# Side-chain changes in a nanobody against a Digenea cystatin domain-containing protein

The target was a cystatin domain-containing protein from Digenea.

Target sequence: MSCFNHCYAHRCFRCKSYRLLFIMMKCGGVGQARAPSAEEKQKLETVLKKALPAHLGSSPTSLEVVQVSTQVVAGTNYFAKVKLPNEYIHTRIYEKLPCHGGELELHSIQRNKTHTDPLVYF

Starting nanobody (both chains numbered sequentially): QVQLVESGGGLVQPGGSLRLSCAASGFTFRDYALIWVRQAPGKGPEWIAYIGDGIIAIRDDSTKGRFTISRDNAKNTLYLQMTSLKPEDTALYYCARVAKDSGELDHRGPGTQVTVSS

The predicted pose of the binder on its target:
Amino acid sequence: MSCFNHCYAHRCFRCKSYRLLFIMMKCGGVGQARAPSAEEKQKLETVLKKALPAHLGSSPTSLEVVQVSTQVVAGTNYFAKVKLPNEYIHTRIYEKLPCHGGELELHSIQRNKTHTDPLVYF
Amino acid sequence: QVQLVESGGGLVQPGGSLRLSCAASGFTFRDYALIWVRQAPGKGPEWIAYIGDGIIAIRDDSTKGRFTISRDNAKNTLYLQMTSLKPEDTALYYCARVAKDSGELDHRGPGTQVTVSS
Repeated sequence: MSCFNHCYAHRCFRCKSYRLLFIMMKCGGVGQARAPSAEEKQKLETVLKKALPAHLGSSPTSLEVVQVSTQVVAGTNYFAKVKLPNEYIHTRIYEKLPCHGGELELHSIQRNKTHTDPLVYF
Repeated sequence: QVQLVESGGGLVQPGGSLRLSCAASGFTFRDYALIWVRQAPGKGPEWIAYIGDGIIAIRDDSTKGRFTISRDNAKNTLYLQMTSLKPEDTALYYCARVAKDSGELDHRGPGTQVTVSS
């Protein structure tokens, strides 16, 4: 969305480099990374088991969501750290509002992460 | 310049009611979808109620039919009517404008605190 409007009070002076993309405040908030709730773990792992093979090129033998952070949009963006047998990945999963269908969609992944890489907006 | 300013929060007892208002200025209010978001201390933000062009969504899993969203385009004001309030409803409530092209929230207000406590 427009960097100009997102930078209004606190952020606008920082819309001049790629670093500003990493530290831009989003109006829907990007919460602190935390352990997922049981409900979050179930729904995120369900969509990942279905969608992740197309992004990875193979079906992982195991998969566990170990951290989440949320952003409110018209719905919810989940940023999730996922433990796979030989790597960690970060994922962005969008949950639509009920009036838009309510389904979860895997939108993006970042591969070759470690347990300690911070879960940030992407 | 776009502004959104919430009011109507406060301390209420369990079972009470509050009506939150969000006064909007600096844009053509009727052209935008709007959303109420709450954030409790130590928790991630949670959308509560959305109102778009002819479409309303309310988050039923957490509100259980106790909340109603409305807007008055003549007054450039968004409302959240809350009833049967519970301690778990304690949070900062803010309104936000939904960007037309992306669905992201491009502006928000500072929020109004709702505290439900005996």

Every structure and binding effect described here was predicted by computation rather than measured.

## 1. S102T

The first step replaced Ser102, in the binder's CDR3 loop, with threonine. The serine had no consistent contact with the target. In silico, the variant performed on a par with the starting design, which was retained. Thr102 likewise found no lasting partner, so its extra methyl group probably had nothing to rest against.

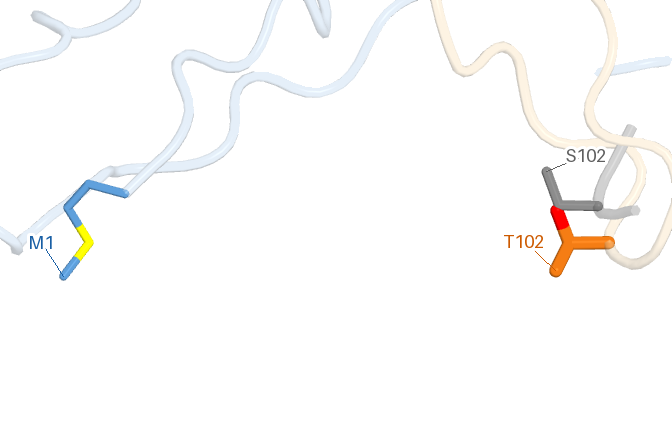
S102T is shown with the old side chain in gray, the new one in orange and target Met1 in blue. Dashes in these pictures mark polar contacts in a single prediction; only those that persist from model to model count as bonds in the text.

## 2. R97E

This mutation reversed the charge of CDR3 residue Arg97, which made no persistent target contact. The variant underperformed the starting design by a wide margin in silico. It could not be placed reliably on the target, and direct contacts did not explain the loss. Arg97 may have supported the loop's shape or a favorable charge balance.

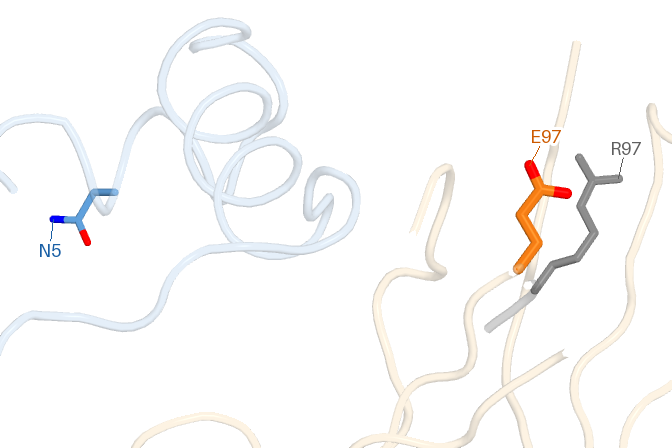
R97E is shown with target Asn5.

## 3. I35F

Ile35 in CDR1, which only grazed target Val72 and Val73, became phenylalanine. Computed performance fell far below that of the starting design. No dependable binding arrangement emerged, suggesting that the space beside the two valines could not accommodate a rigid aromatic ring.

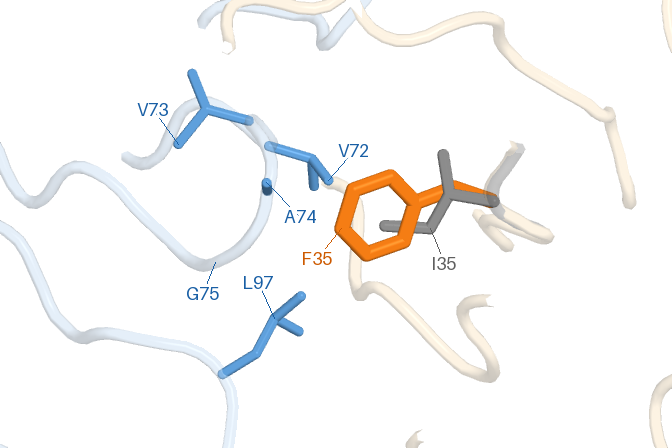
I35F is laid onto the earlier design's pose, with target Val72, Val73, Ala74, Gly75 and Leu97.

## 4. D101S

Serine replaced Asp101, a CDR3 residue without a regular partner on the target. The variant roughly matched the best design so far in silico and was not carried forward. Ser101 was equally unengaged, so the negative charge here appeared to matter little.

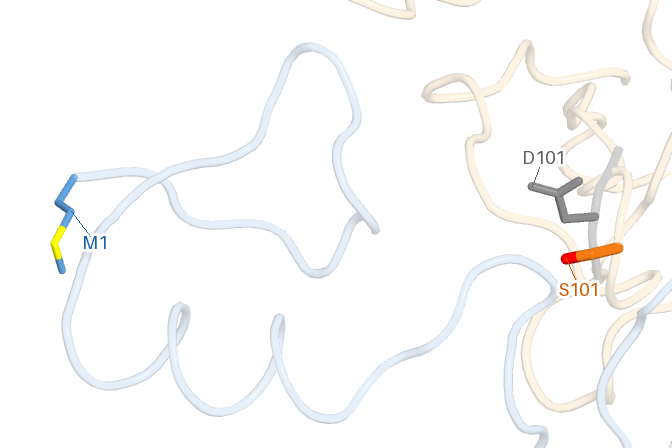
D101S is shown with target Met1.

## 5. L105D

Leu105 in CDR3 lay against target Cys27, Gly28, Val72 and Val73, and this step changed it to aspartate. The result severely underperformed the starting design in silico, with no trustworthy model of the complex. A carboxylate is costly to remove from water, and this largely nonpolar patch probably offered it little compensation.

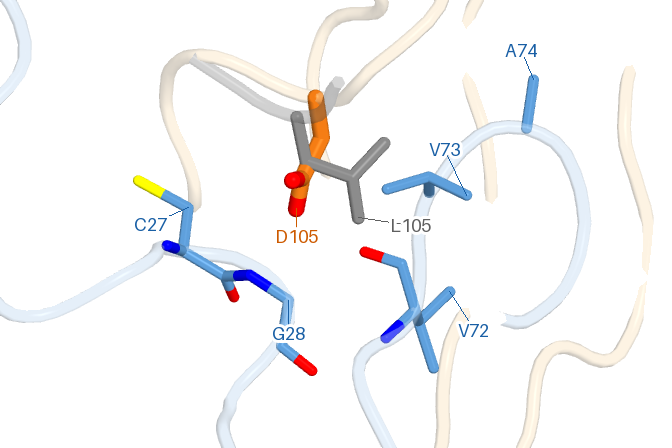
L105D is laid onto the earlier design's pose, with target Cys27, Gly28, Val72, Val73 and Ala74.

## 6. Y50P

Proline was substituted for CDR2 residue Tyr50, which rested on target Leu97, Cys99 and His100. In silico, the starting design far outperformed this variant, whose position on the target was uncertain. Proline lacks both the aromatic surface and a backbone amide hydrogen, so it may have removed packing while disturbing the local fold.

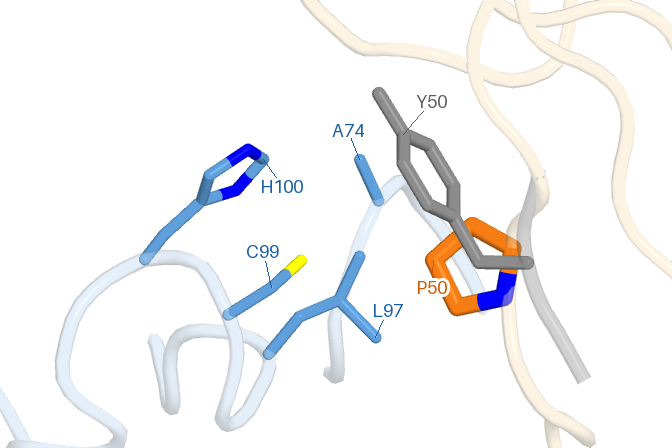
Y50P is laid onto the earlier design's pose, with target Ala74, Leu97, Cys99 and His100.

## 7. H107T

His107 in CDR3, in marginal contact with target Cys27, was mutated to threonine. The computed outcome was essentially unchanged, and histidine was kept. Thr107 brushed target Cys7 as well as Cys27, apparently too lightly to matter.

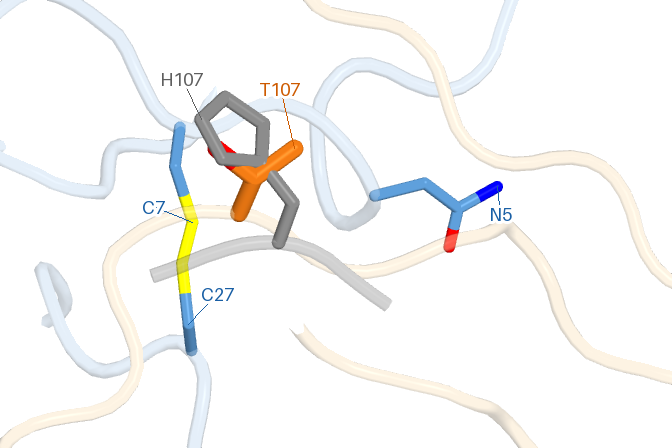
H107T is shown with target Asn5, Cys7 and Cys27.

## 8. A57L

Ala57 in CDR2 sat against target Cys99, and this step enlarged it to leucine. The variant greatly underperformed the best design so far in silico. No reliable complex was obtained, plausibly because the branched side chain crowded a target loop that a methyl group already reached.

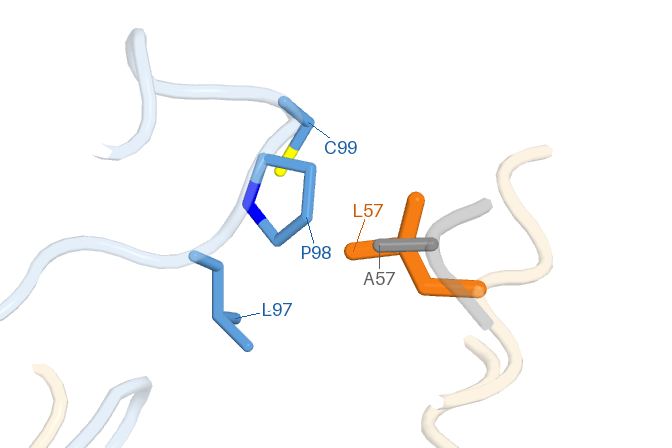
A57L is shown with target Leu97, Pro98 and Cys99.

## 9. A57F

The same binder alanine, adjoining target Cys99, was next changed to phenylalanine. This variant also fell far short of the starting design in silico and lacked a well-defined binding mode. Together with leucine, it suggested that position 57 had little room for bulk, whether aliphatic or aromatic.

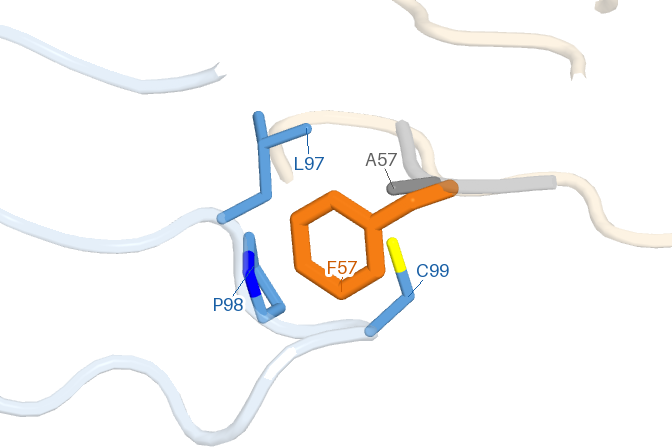
A57F is laid onto the earlier design's pose, with target Leu97, Pro98 and Cys99.

## 10. H107L

Leucine replaced the binder's His107, which only skimmed target Cys27. The variant neither outperformed nor underperformed the starting design appreciably in silico, and it was set aside. Leu107 kept the same faint contact, consistent with a peripheral position where added hydrophobicity gained little.

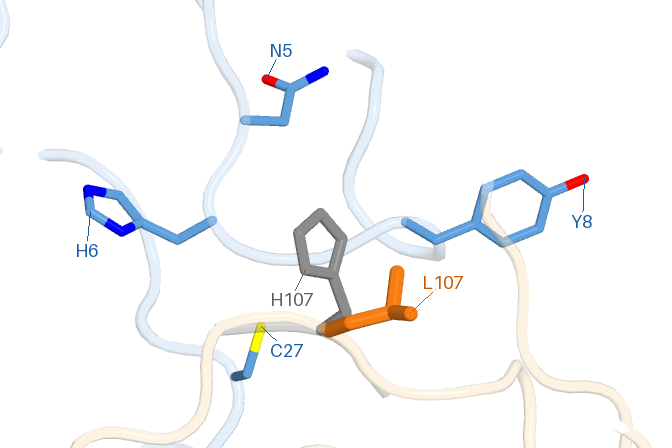
H107L is shown with target Asn5, His6, Tyr8 and Cys27.

## 11. Y50D

This step put aspartate in place of binder Tyr50, the ring contacting target Leu97, Cys99 and His100. A large drop in computed performance followed, and the variant could not be positioned with confidence. The short, charged side chain probably could not cover the surface that tyrosine had spanned.

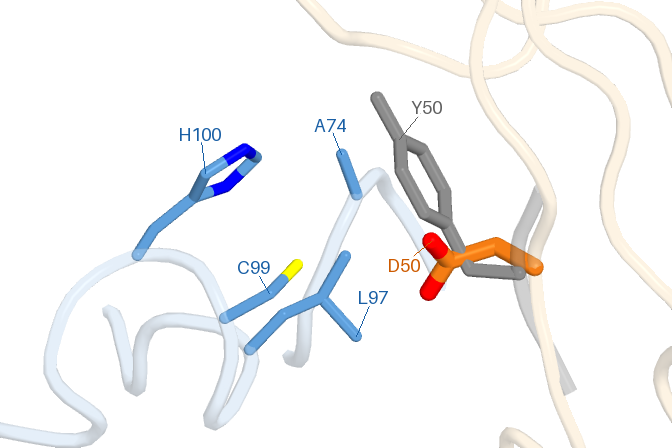
Y50D is laid onto the earlier design's pose, with target Ala74, Leu97, Cys99 and His100.

## 12. Y50W

Binder Tyr50, lying on target Leu97, Cys99 and His100, was then exchanged for tryptophan. In silico the mutant heavily underperformed the starting design, again without a credible complex. Aromatic character alone was therefore insufficient. All three substitutions pointed to a site suited to tyrosine's particular size and shape.

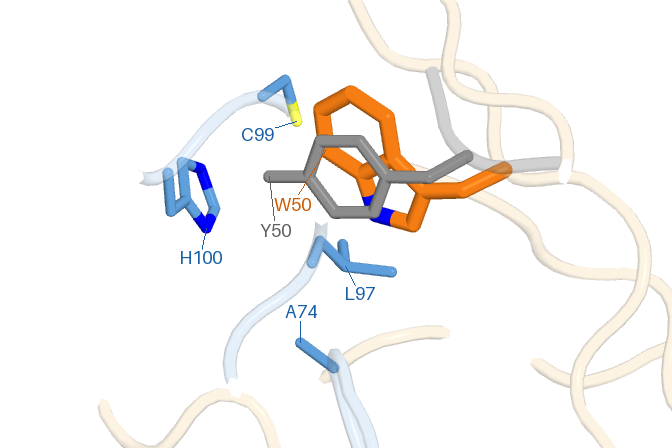
Y50W is shown with target Ala74, Leu97, Cys99 and His100.

## 13. L105V

Valine replaced binder Leu105, which bridged target Cys27 and Gly28 to Val72 and Val73. The starting design outperformed it by a large margin in silico, and the variant's placement was unresolved. Although still hydrophobic, valine is shorter and branches closer to the backbone, so it probably could not reach across the patch.

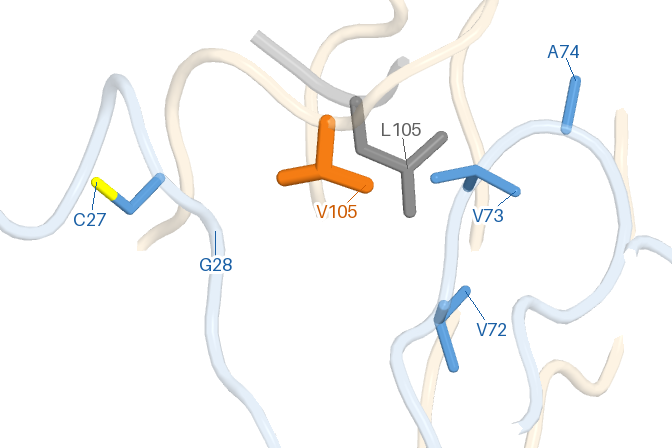
L105V is shown with target Cys27, Gly28, Val72, Val73 and Ala74.

## 14. A57S

This mutation added a hydroxyl group to binder Ala57, next to target Cys99. The serine variant outperformed the starting design in silico and became the best design so far. Ser57 preserved the packing against Cys99 and formed a hydrogen bond to its backbone. Serine was apparently small enough to fit where leucine and phenylalanine had not, while supplying a polar interaction unavailable to alanine's side chain.

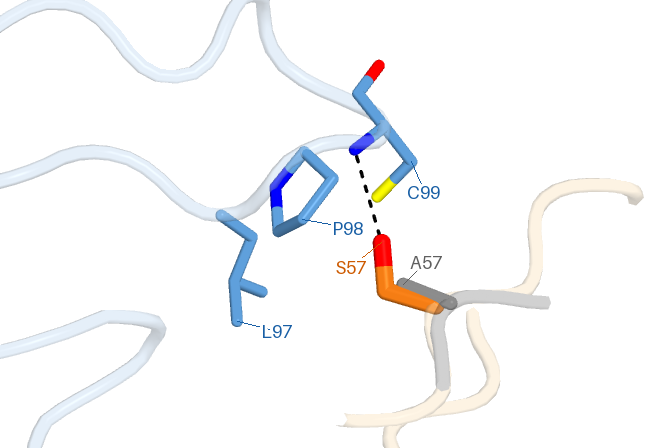
A57S is shown with target Leu97, Pro98 and Cys99.

## 15. I55S

With A57S in place, Ile55 in CDR2, which also leaned on target Cys99, was changed to serine. In silico the double mutant outperformed the best design so far, and both serines were carried forward. Ser55 still touched Cys99 and gained no new partner, so the contacts left the improvement unexplained. A smaller, polar residue may have eased crowding or better suited a partly exposed position.

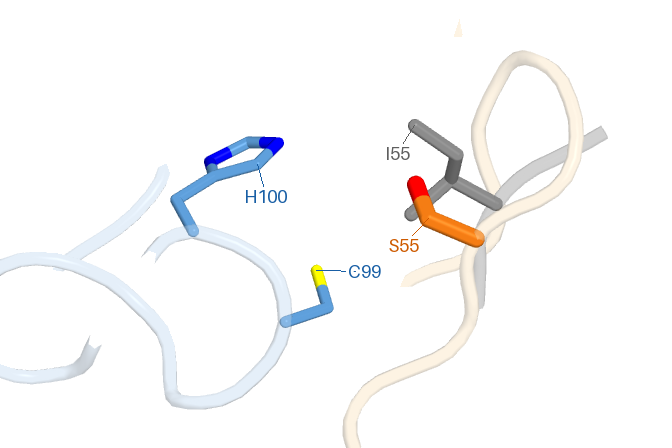
I55S is shown with target Cys99 and His100.

## 16. L105I

In the double mutant, isoleucine replaced Leu105, which contacted target Cys27, Gly28, Val72 and Val73. The variant underperformed the best design so far in silico, and leucine was retained.

Ile105 lost Val72 but held the other contacts. In the binder's framework, Tyr94 lost its hydrogen bond to the backbone of target Cys27, while Trp47 gained contact with target Gly75. That bond had also disappeared with S102T at no evident cost, making the poorer fit against Val72 the likelier cause. Isoleucine has leucine's volume but, like valine, branches next to the backbone.

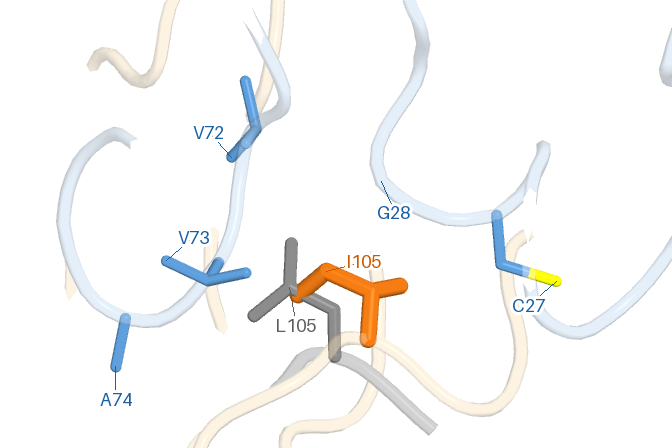
L105I is shown with target Cys27, Gly28, Val72, Val73 and Ala74.

## 17. G103V

Gly103 in CDR3, whose backbone was hydrogen-bonded to that of target Ala74, was mutated to valine. The variant outperformed the double mutant in silico, and the mutation was kept.

Val103 preserved the backbone bond and settled against target Val73 and Tyr94, while binder Trp47 gained contact with target Gly75. The benefit probably came from covering nonpolar surface that glycine could not reach, perhaps helped by a less flexible loop.

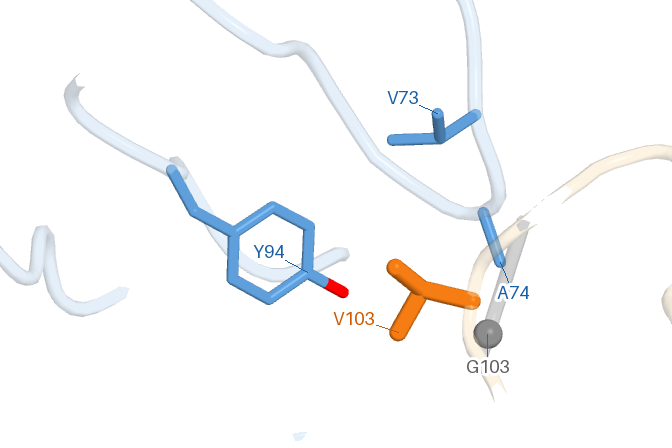
G103V is shown with target Val73, Ala74 and Tyr94.

## The final design and what the predictions favored

The best design overall carried I55S, A57S and G103V, and it far outperformed the starting nanobody in silico.

Final sequence: QVQLVESGGGLVQPGGSLRLSCAASGFTFRDYALIWVRQAPGKGPEWIAYIGDGSISIRDDSTKGRFTISRDNAKNTLYLQMTSLKPEDTALYYCARVAKDSVELDHRGPGTQVTVSS

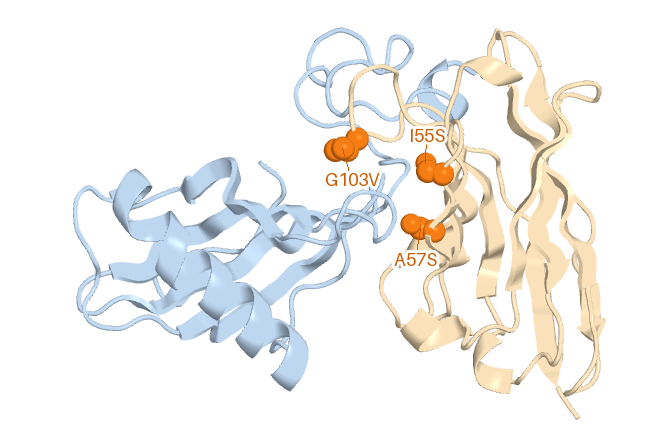
The final complex is shown with the target in pale blue, the binder in pale orange and the side chains that differ from the start as orange spheres.

The predictions favored a binder that fitted closely around target residues Val72 to Ala74. In CDR3, this meant leucine at 105 and valine at 103, with the backbone hydrogen bond to Ala74 intact. On the target loop from Leu97 to His100, they favored tyrosine at binder position 50 and small, polar serines at 55 and 57, the latter bonding to the backbone of Cys99.

Framework residues also lined the modelled interface, although none was varied. Binder Val37 and Pro45 met target Val72, binder Trp47 covered target Gly75, Leu97 and Pro98, and binder Tyr94 and Arg108 engaged target Cys27.

Binder positions 101, 102 and 107 tolerated the substitutions tried, without benefit. The predictions disfavored phenylalanine at 35, bulky residues at 57, charge reversal at 97, and every tested replacement of Tyr50 or Leu105, including chemically similar ones.